# Designing a minibinder against an Armatimonadota zinc-binding protein

The target is a zinc-binding protein from an Armatimonadota bacterium, possibly a single domain of it.

Target sequence: MASESWQGDFKVAVLPCNGIGRLSSTICRQASLWLAKLRAGQVVMLSACALAVKEEDEMALFERHPLFIMDACHPHCASVLAKELGKEPAASLYVPDVAGEVKIPLAGEKRRGLRKRGMELTEVVAEKAAAEVDRILADEMLSTL

Starting binder: SDFEEEEDERWIRRQARLMKKAIKKLKKKGFGEEAEEAEKMLERAMRLFEDDDDDDDEDDEAGDSMFYAQLILFRLINKLS

All structures and effects described here come from computer predictions, not measurements.

## Variant 1

The binder receives Leu18Ile in helix 1 and Phe74Leu in helix 3. Leu18 touches target Ala50, while Phe74 lies against target Ala52, Lys54, Leu81, Glu84 and Leu85.

The pair is predicted to improve binding and becomes the working design. Ile18 adds target Cys49. Leu74 gives up Leu81 and Leu85 but forms a backbone hydrogen bond with Ala52. The smaller side chain may let the helix settle closer, though either mutation could be responsible.

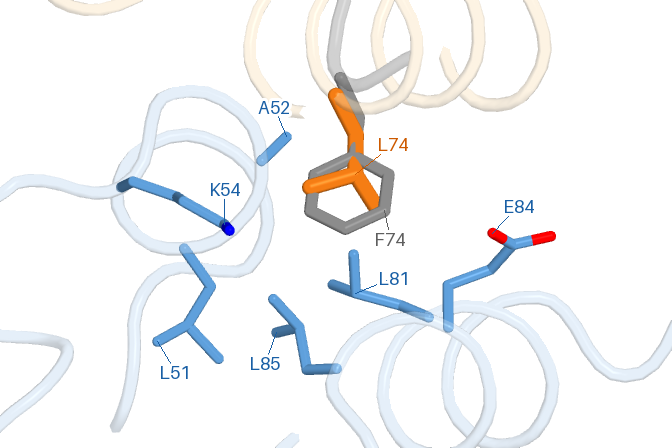
Phe74Leu near Ala52, Lys54 and Glu84, with the old side chain gray, the new one orange and target residues blue. In every panel, a dashed line is a polar contact in that particular model; some don't hold up in repeat predictions, and the text doesn't count them.

## Variant 2

Glu4Lys, Gln15Asp and Ala22Met change helix 1, alongside Leu74Glu. Glu4 touches target Trp34 and Ala22 touches Val53. Gln15 hydrogen-bonds to target Ser47 and the Cys49 backbone, and Leu74 sits against Ala52, Lys54 and Glu84.

The ranking hardly moves, so the working design stands. Asp15 hydrogen-bonds to target Asn18 and Ser47. Glu74 forms a salt bridge with Lys54 but approaches the negative Glu84, and those effects may cancel.

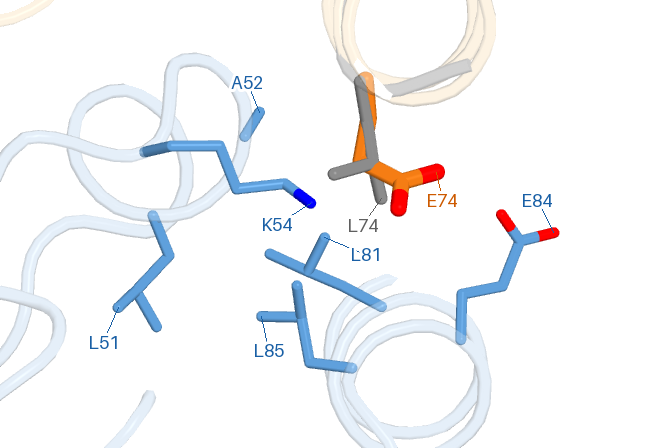
Leu74Glu among target Ala52, Lys54 and Glu84.

## Variant 3

This variant combines Glu7Val and Ala22Ser in helix 1 with Leu71Phe and Arg75Lys in helix 3. Glu7 touches target Leu33 and pairs with Lys37, Ala22 meets Val53, and Leu71 and Arg75 both contact Glu84.

Predicted binding is about the same, and nothing is kept. Val7 retains Leu33, Lys75 preserves the salt bridge to Glu84, and Phe71 only grazes the target. Binder Glu4 takes over the pairing with Lys37, which may cover for Glu7.

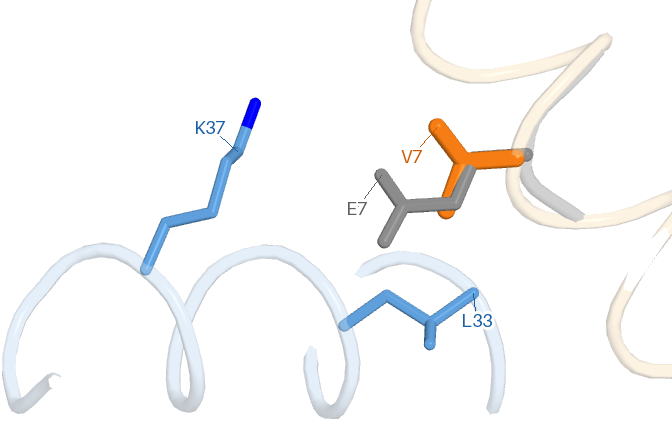
Glu7Val beside target Leu33 and Lys37.

## Variant 4

Next come Glu5Asp, Glu9Met and Gln15Leu in helix 1, and Glu50Gln in helix 2. Glu9 forms a salt bridge with target Arg112, which Glu5 and Glu50 only brush. Gln15 supplies the hydrogen bonds to Ser47 and Cys49.

The variant is expected to be a weaker binder and is dropped. Asp5 picks up the Arg112 salt bridge, but Leu15 cannot hydrogen-bond through its side chain. Leaving that polar patch without a partner is a plausible cause.

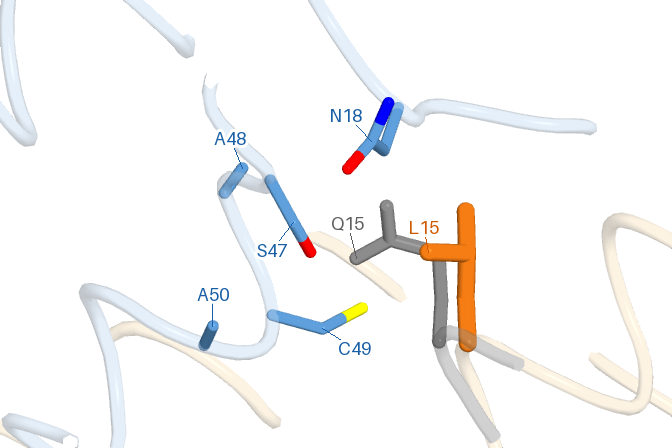
Gln15Leu facing target Asn18, Ser47 and Cys49.

## Variant 5

Glu5Gln is joined by the loop mutations Asp51Glu and Asp54Glu, and by Asn78Glu in helix 3. Glu5 and Asp51 make only glancing contacts. Asp54 pairs with target Arg111, and Asn78 hydrogen-bonds to target Lys54.

The prediction comes out level, leaving the working design unchanged. Gln5 gains hydrogen bonds to target Gln30 and the Gly113 backbone, while Glu54 loses its salt bridge. Glu78 pairs with Lys54 but sits near Glu84, so gains and losses may balance.

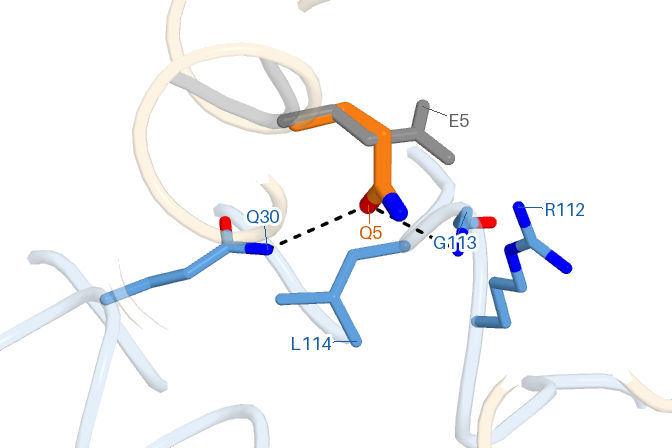
Glu5Gln near target Gln30 and Gly113.

## Variant 6

Glu5Asn and Ser81Asp alter opposite ends of the binder. Glu5 skims target Gln30, Arg112 and Gly113, and Ser81 skims Lys54.

This ranks much like the working design, which stays. Asn5 hydrogen-bonds to Gln30 and the Leu114 backbone, and Asp81 pairs with Lys54. Such peripheral bonds probably add little because water competes for them.

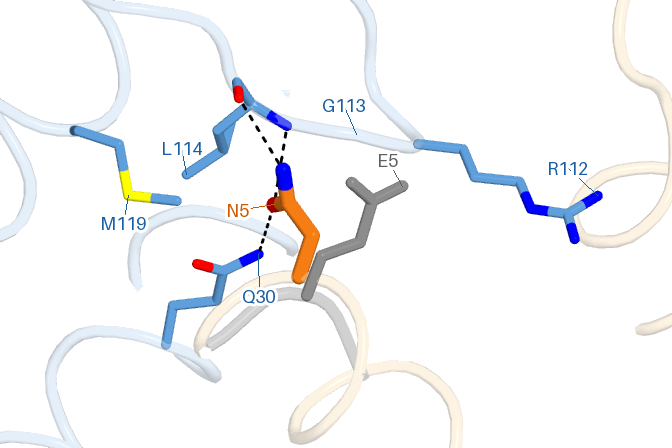
Glu5Asn near target Gln30, Gly113 and Leu114.

## Variant 7

The mutations are Gln15Phe, Leu48Glu in helix 2, Asp56Met in the loop and Leu73Tyr in helix 3. Gln15 bonds to target Ser47 and Cys49, Leu48 binds Arg111 through its backbone, and Leu73 touches Val53. Asp56 has no consistent partner.

The variant falls far behind in the prediction and is discarded. Phe15 loses the hydrogen bonds and lies against Cys49, Ala52 and Val53, while binder Asp8 loses Gln30. The bulky ring may displace helix 1, although the other mutations could contribute.

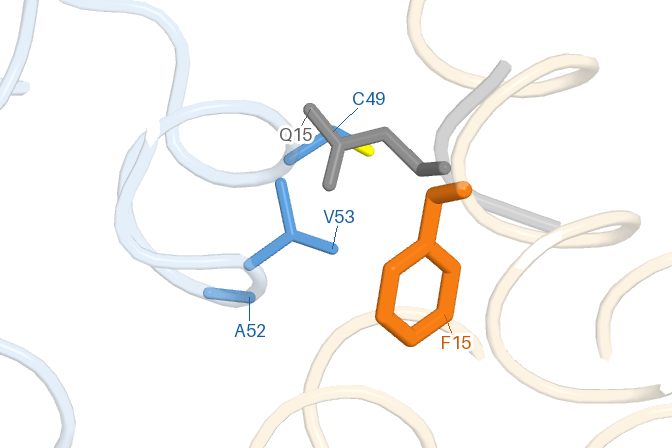
Gln15Phe with target Cys49, Ala52 and Val53, the old binder overlaid on the new pose.

## Variant 8

Here the binder takes Ile18Val, Ala22Arg, Leu48Trp and Asp57Tyr. Ile18 covers target Cys49 and Ala50, Ala22 touches Val53, and the Leu48 backbone binds Arg111. Asp57, in the loop, has no lasting contact.

No real change in binding is predicted, and the working design remains. Val18 keeps only Ala50, binder Arg22 still meets Val53, and Trp48 adds packing on target Gly21 and Arg111. Positions 22 and 48 apparently have room for large side chains.

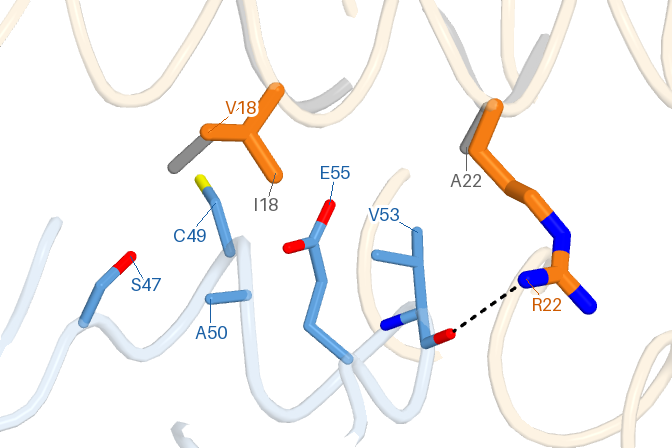
Ile18Val and Ala22Arg along target Cys49, Ala50 and Val53.

## Variant 9

Phe67Leu and Asn78Gln both lie in helix 3. Phe67 rests on target Pro75, Cys77 and Val80, and Asn78 hydrogen-bonds to Lys54.

The result is effectively a tie, so neither is adopted. Leu67 keeps Cys77 and Val80, while Gln78 loses the hydrogen bond. An aliphatic side chain seems sufficient for this hydrophobic patch, perhaps helped by binder Leu71 now reaching Val80.

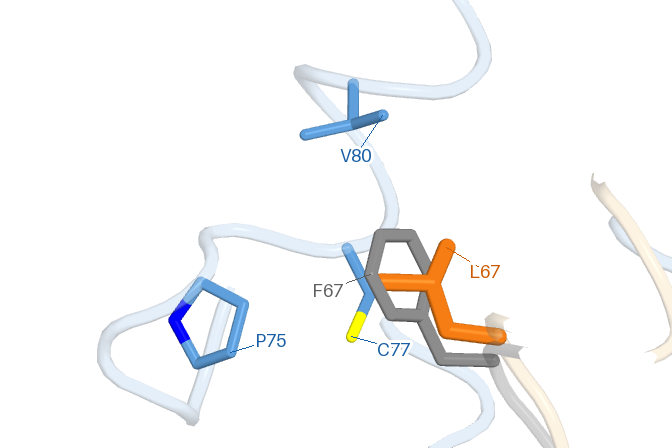
Phe67Leu against target Pro75, Cys77 and Val80.

## Variant 10

Glu9Ser and Gln15Glu in helix 1 accompany Gly63Ala and Asp64His in helix 3. Glu9 pairs with target Arg112, and Gln15 bonds to Ser47 and Cys49. The Gly63 backbone and Asp64 side chain both engage target Arg22.

This set comes out ahead in the prediction and becomes the working design. Glu15 keeps those hydrogen bonds and adds one to the target's Ala48 backbone, plausibly because a carboxylate can accept several from backbone NH groups. Ala63 packs on target Gly21 and Arg22, His64 meets Cys73 and Pro75, and Ser9 loses contact. The binder's acidic loop also gains contacts with Lys110, Arg111 and Arg22. No single mutation can be credited.

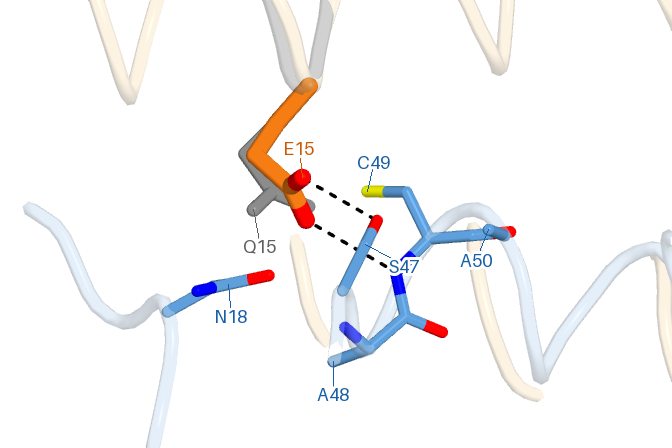
Gln15Glu beside target Ser47, Ala48 and Cys49.

## Variant 11

Asp8Leu in helix 1 is paired with Leu74Tyr. Asp8 forms a salt bridge with target Arg29 and a hydrogen bond with Gln30. Leu74 packs on Ala52, Lys54, Glu84 and Leu85.

Together they are predicted to destabilize the complex, and both are dropped. Leu8 reaches Leu33 but forfeits both polar bonds. Tyr74 bonds to the Glu84 backbone but loses the backbone bond that Leu74 makes with Ala52. Either loss could explain the decline.

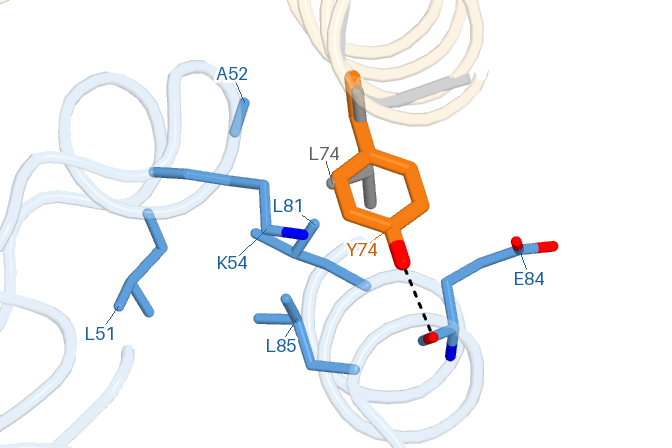
Leu74Tyr among target Ala52, Lys54, Glu84 and Leu85.

## Variant 12

Glu5Asp and Asp59Ser change two marginal residues. Glu5 brushes target Gln30, Arg112 and Gly113, while Asp59 in the loop brushes Arg22.

The ranking is essentially unchanged, and so is the working design. Asp5 hydrogen-bonds to Gln30, and Ser59 stays marginal. This suggests that Glu5Asp was not the problem in variant 4.

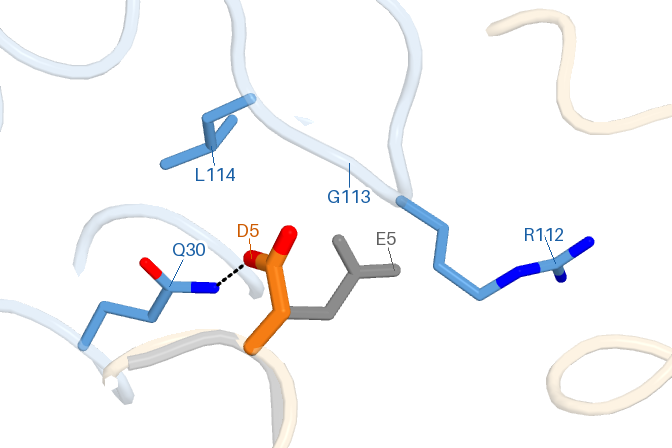
Glu5Asp near target Gln30, Arg112 and Gly113.

## Variant 13

Helix 1 receives Asp8Tyr, Ile12Trp and Ile18Pro, and helix 3 receives Asn78Glu. Asp8 binds target Arg29 and Gln30, Ile12 packs on Ile20 and Arg29, Ile18 covers Cys49 and Ala50, and Asn78 bonds to Lys54.

This combination ranks worse and is set aside. Tyr8 loses the salt bridge and turns toward target Ile20 and Arg112, Trp12 adds Asn18, and binder Glu7 loses its contacts. Two bulky rings may shift helix 1, and proline is likely to distort it.

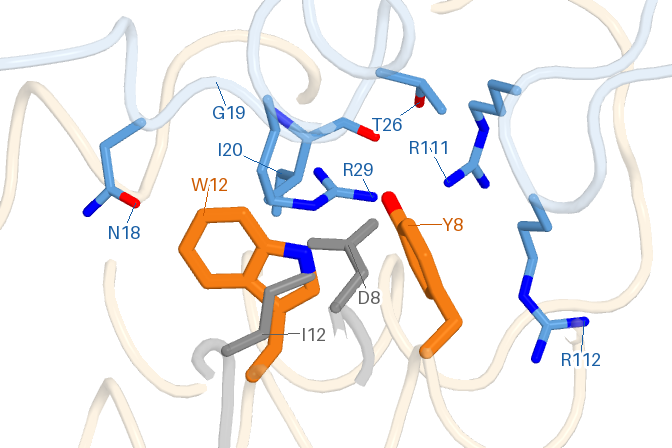
Asp8Tyr and Ile12Trp near target Ile20, Arg29 and Arg112, the old binder overlaid on the new pose.

## Variant 14

Leu48Thr and Asp51Glu sit at the end of helix 2 and in the following loop. The old residues use their backbones to bind target Arg111 and Arg112, respectively.

Binding is expected to stay about level, so neither is kept. Thr48 retains its bond and touches target Ile20. Glu51 pairs with Arg111, but binder Asp53 and Asp54 lose their bonds to it. The loop seems to swap one arrangement for an equivalent one.

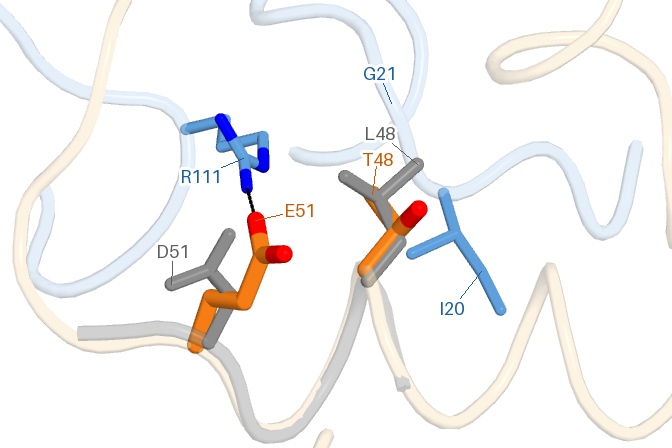
Leu48Thr and Asp51Glu near target Ile20 and Arg111.

## Variant 15

With Asp8Gln and Leu71Met, the residues replaced are the partner of target Arg29 and Gln30 and a helix 3 contact with Glu84.

The variant is neither ahead nor behind in the prediction and is not adopted. Gln8 hydrogen-bonds to Arg29, Gln30 and the Thr26 backbone, while Met71 shifts to target Leu81. Hydrogen bonds can apparently stand in for the salt bridge at position 8.

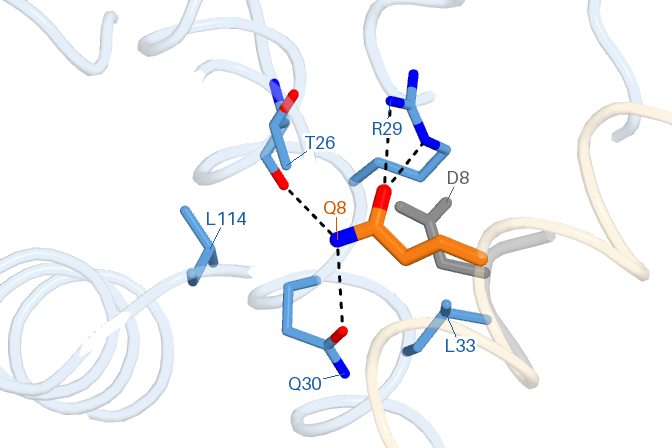
Asp8Gln among target Thr26, Arg29 and Gln30.

## Variant 16

Glu7Leu, Asp8Glu and Met19Leu in helix 1 come with Asp54Leu in the loop. Glu7 contacts target Leu33 and Lys37, Asp8 binds Arg29 and Gln30, Met19 touches Cys49, and Asp54 lies against Lys110 and Arg111.

Predicted binding holds steady, and the working design stays. Glu8 preserves both polar bonds, Leu19 keeps Cys49, and Leu54 retains a backbone bond to Arg111. Leu7 makes little contact, suggesting that the Lys37 salt bridge is dispensable.

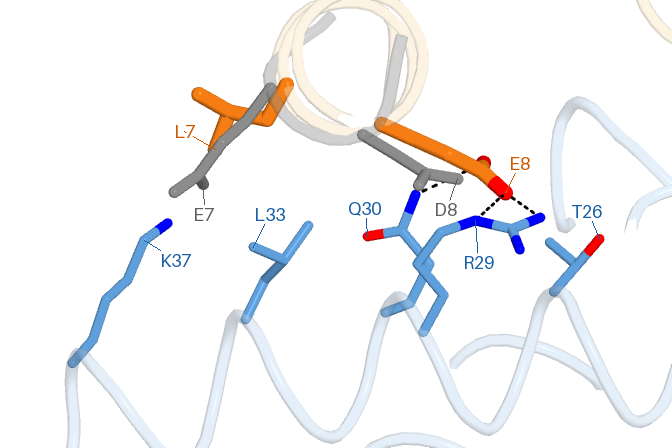
Asp8Glu and Glu7Leu beside target Arg29, Gln30, Leu33 and Lys37.

## Variant 17

Arg14Ser and Glu15Val in helix 1 are combined with Ala45Ile and Leu48Met in helix 2. Arg14 grazes target Ser47 and Ala45 grazes Ile20. Glu15 bonds to target Ser47, Ala48 and Cys49, and the Leu48 backbone binds Arg111.

A much weaker binder is expected, and the variant is discarded. Ile45 packs on Ile20 and Met48 keeps its backbone bond, but Val15 only touches Cys49. The lost hydrogen bonds are the likeliest cause.

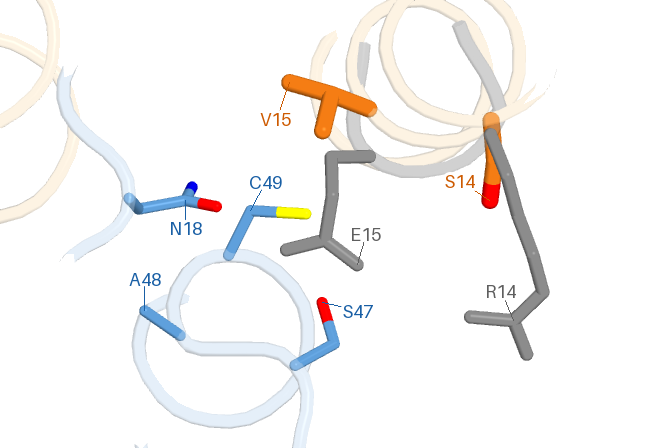
Glu15Val and Arg14Ser near target Ser47, Ala48 and Cys49.

## Variant 18

The binder takes Glu15Ile, Leu48Val, Asp51Trp and Leu73Phe. Glu15 holds its hydrogen-bond network, the Leu48 and Asp51 backbones bind target Arg111 and Arg112, and Leu73 touches Val53.

These mutations are predicted to impair binding severely and are not kept. Ile15 touches target Asn18 and Cys49 without hydrogen bonds, and the binder's loop loses several backbone bonds. Every variant with a hydrophobic residue at 15 falls behind, which implicates that position, though none tests it alone.

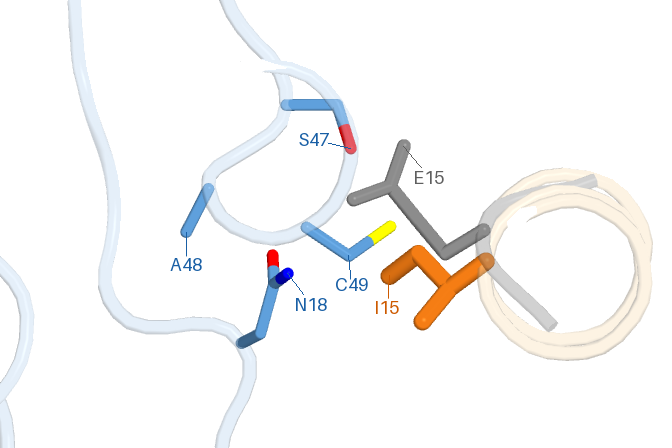
Glu15Ile facing target Asn18, Ser47, Ala48 and Cys49.

## The best design and what the target wants

Variant 10 is the best overall, carrying Glu9Ser, Gln15Glu, Leu18Ile, Gly63Ala, Asp64His and Phe74Leu. It ranks far better than the start, with a confidently predicted interface.

Final binder: SDFEEEEDSRWIRREARIMKKAIKKLKKKGFGEEAEEAEKMLERAMRLFEDDDDDDDEDDEAAHSMFYAQLILLRLINKLS

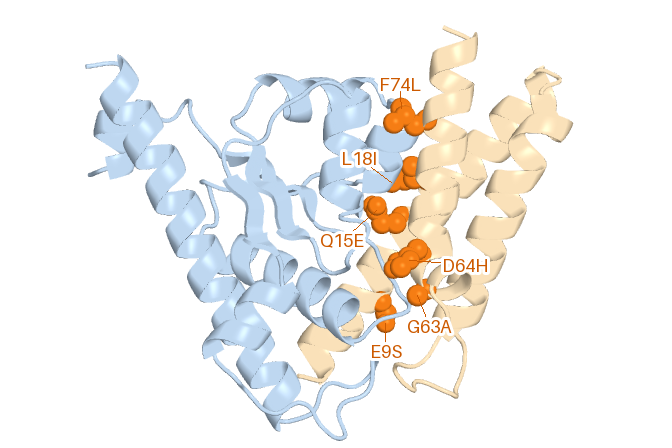
The final complex, with the target pale blue, the binder pale orange and side chains that differ from the start as orange spheres.

The predictions most clearly favor a hydrogen-bond acceptor at binder position 15, facing target Ser47 and the Ala48 and Cys49 backbone. The best design uses glutamate, and glutamine and aspartate also fit. Position 8 likewise favors a polar partner for target Arg29 and Gln30: aspartate, glutamate or glutamine.

Nonpolar packing surrounds these anchors. Binder Trp11 covers target Leu33, Met45 and Leu46, Ile12 meets Ile20, and Ile18 and Met19 rest on Cys49. In helix 3, phenylalanine or leucine at 67 covers target Cys77 and Val80, and leucine at 74 sits close to Ala52. The binder's acidic loop complements target Arg22, Lys110 and Arg111, often through backbone bonds.

The predictions argue against hydrophobic residues at 8 and 15 and, less certainly, against tyrosine at 74 or proline within helix 1. Extra polar contacts from positions 5, 78 and 81 bring no clear predicted gain.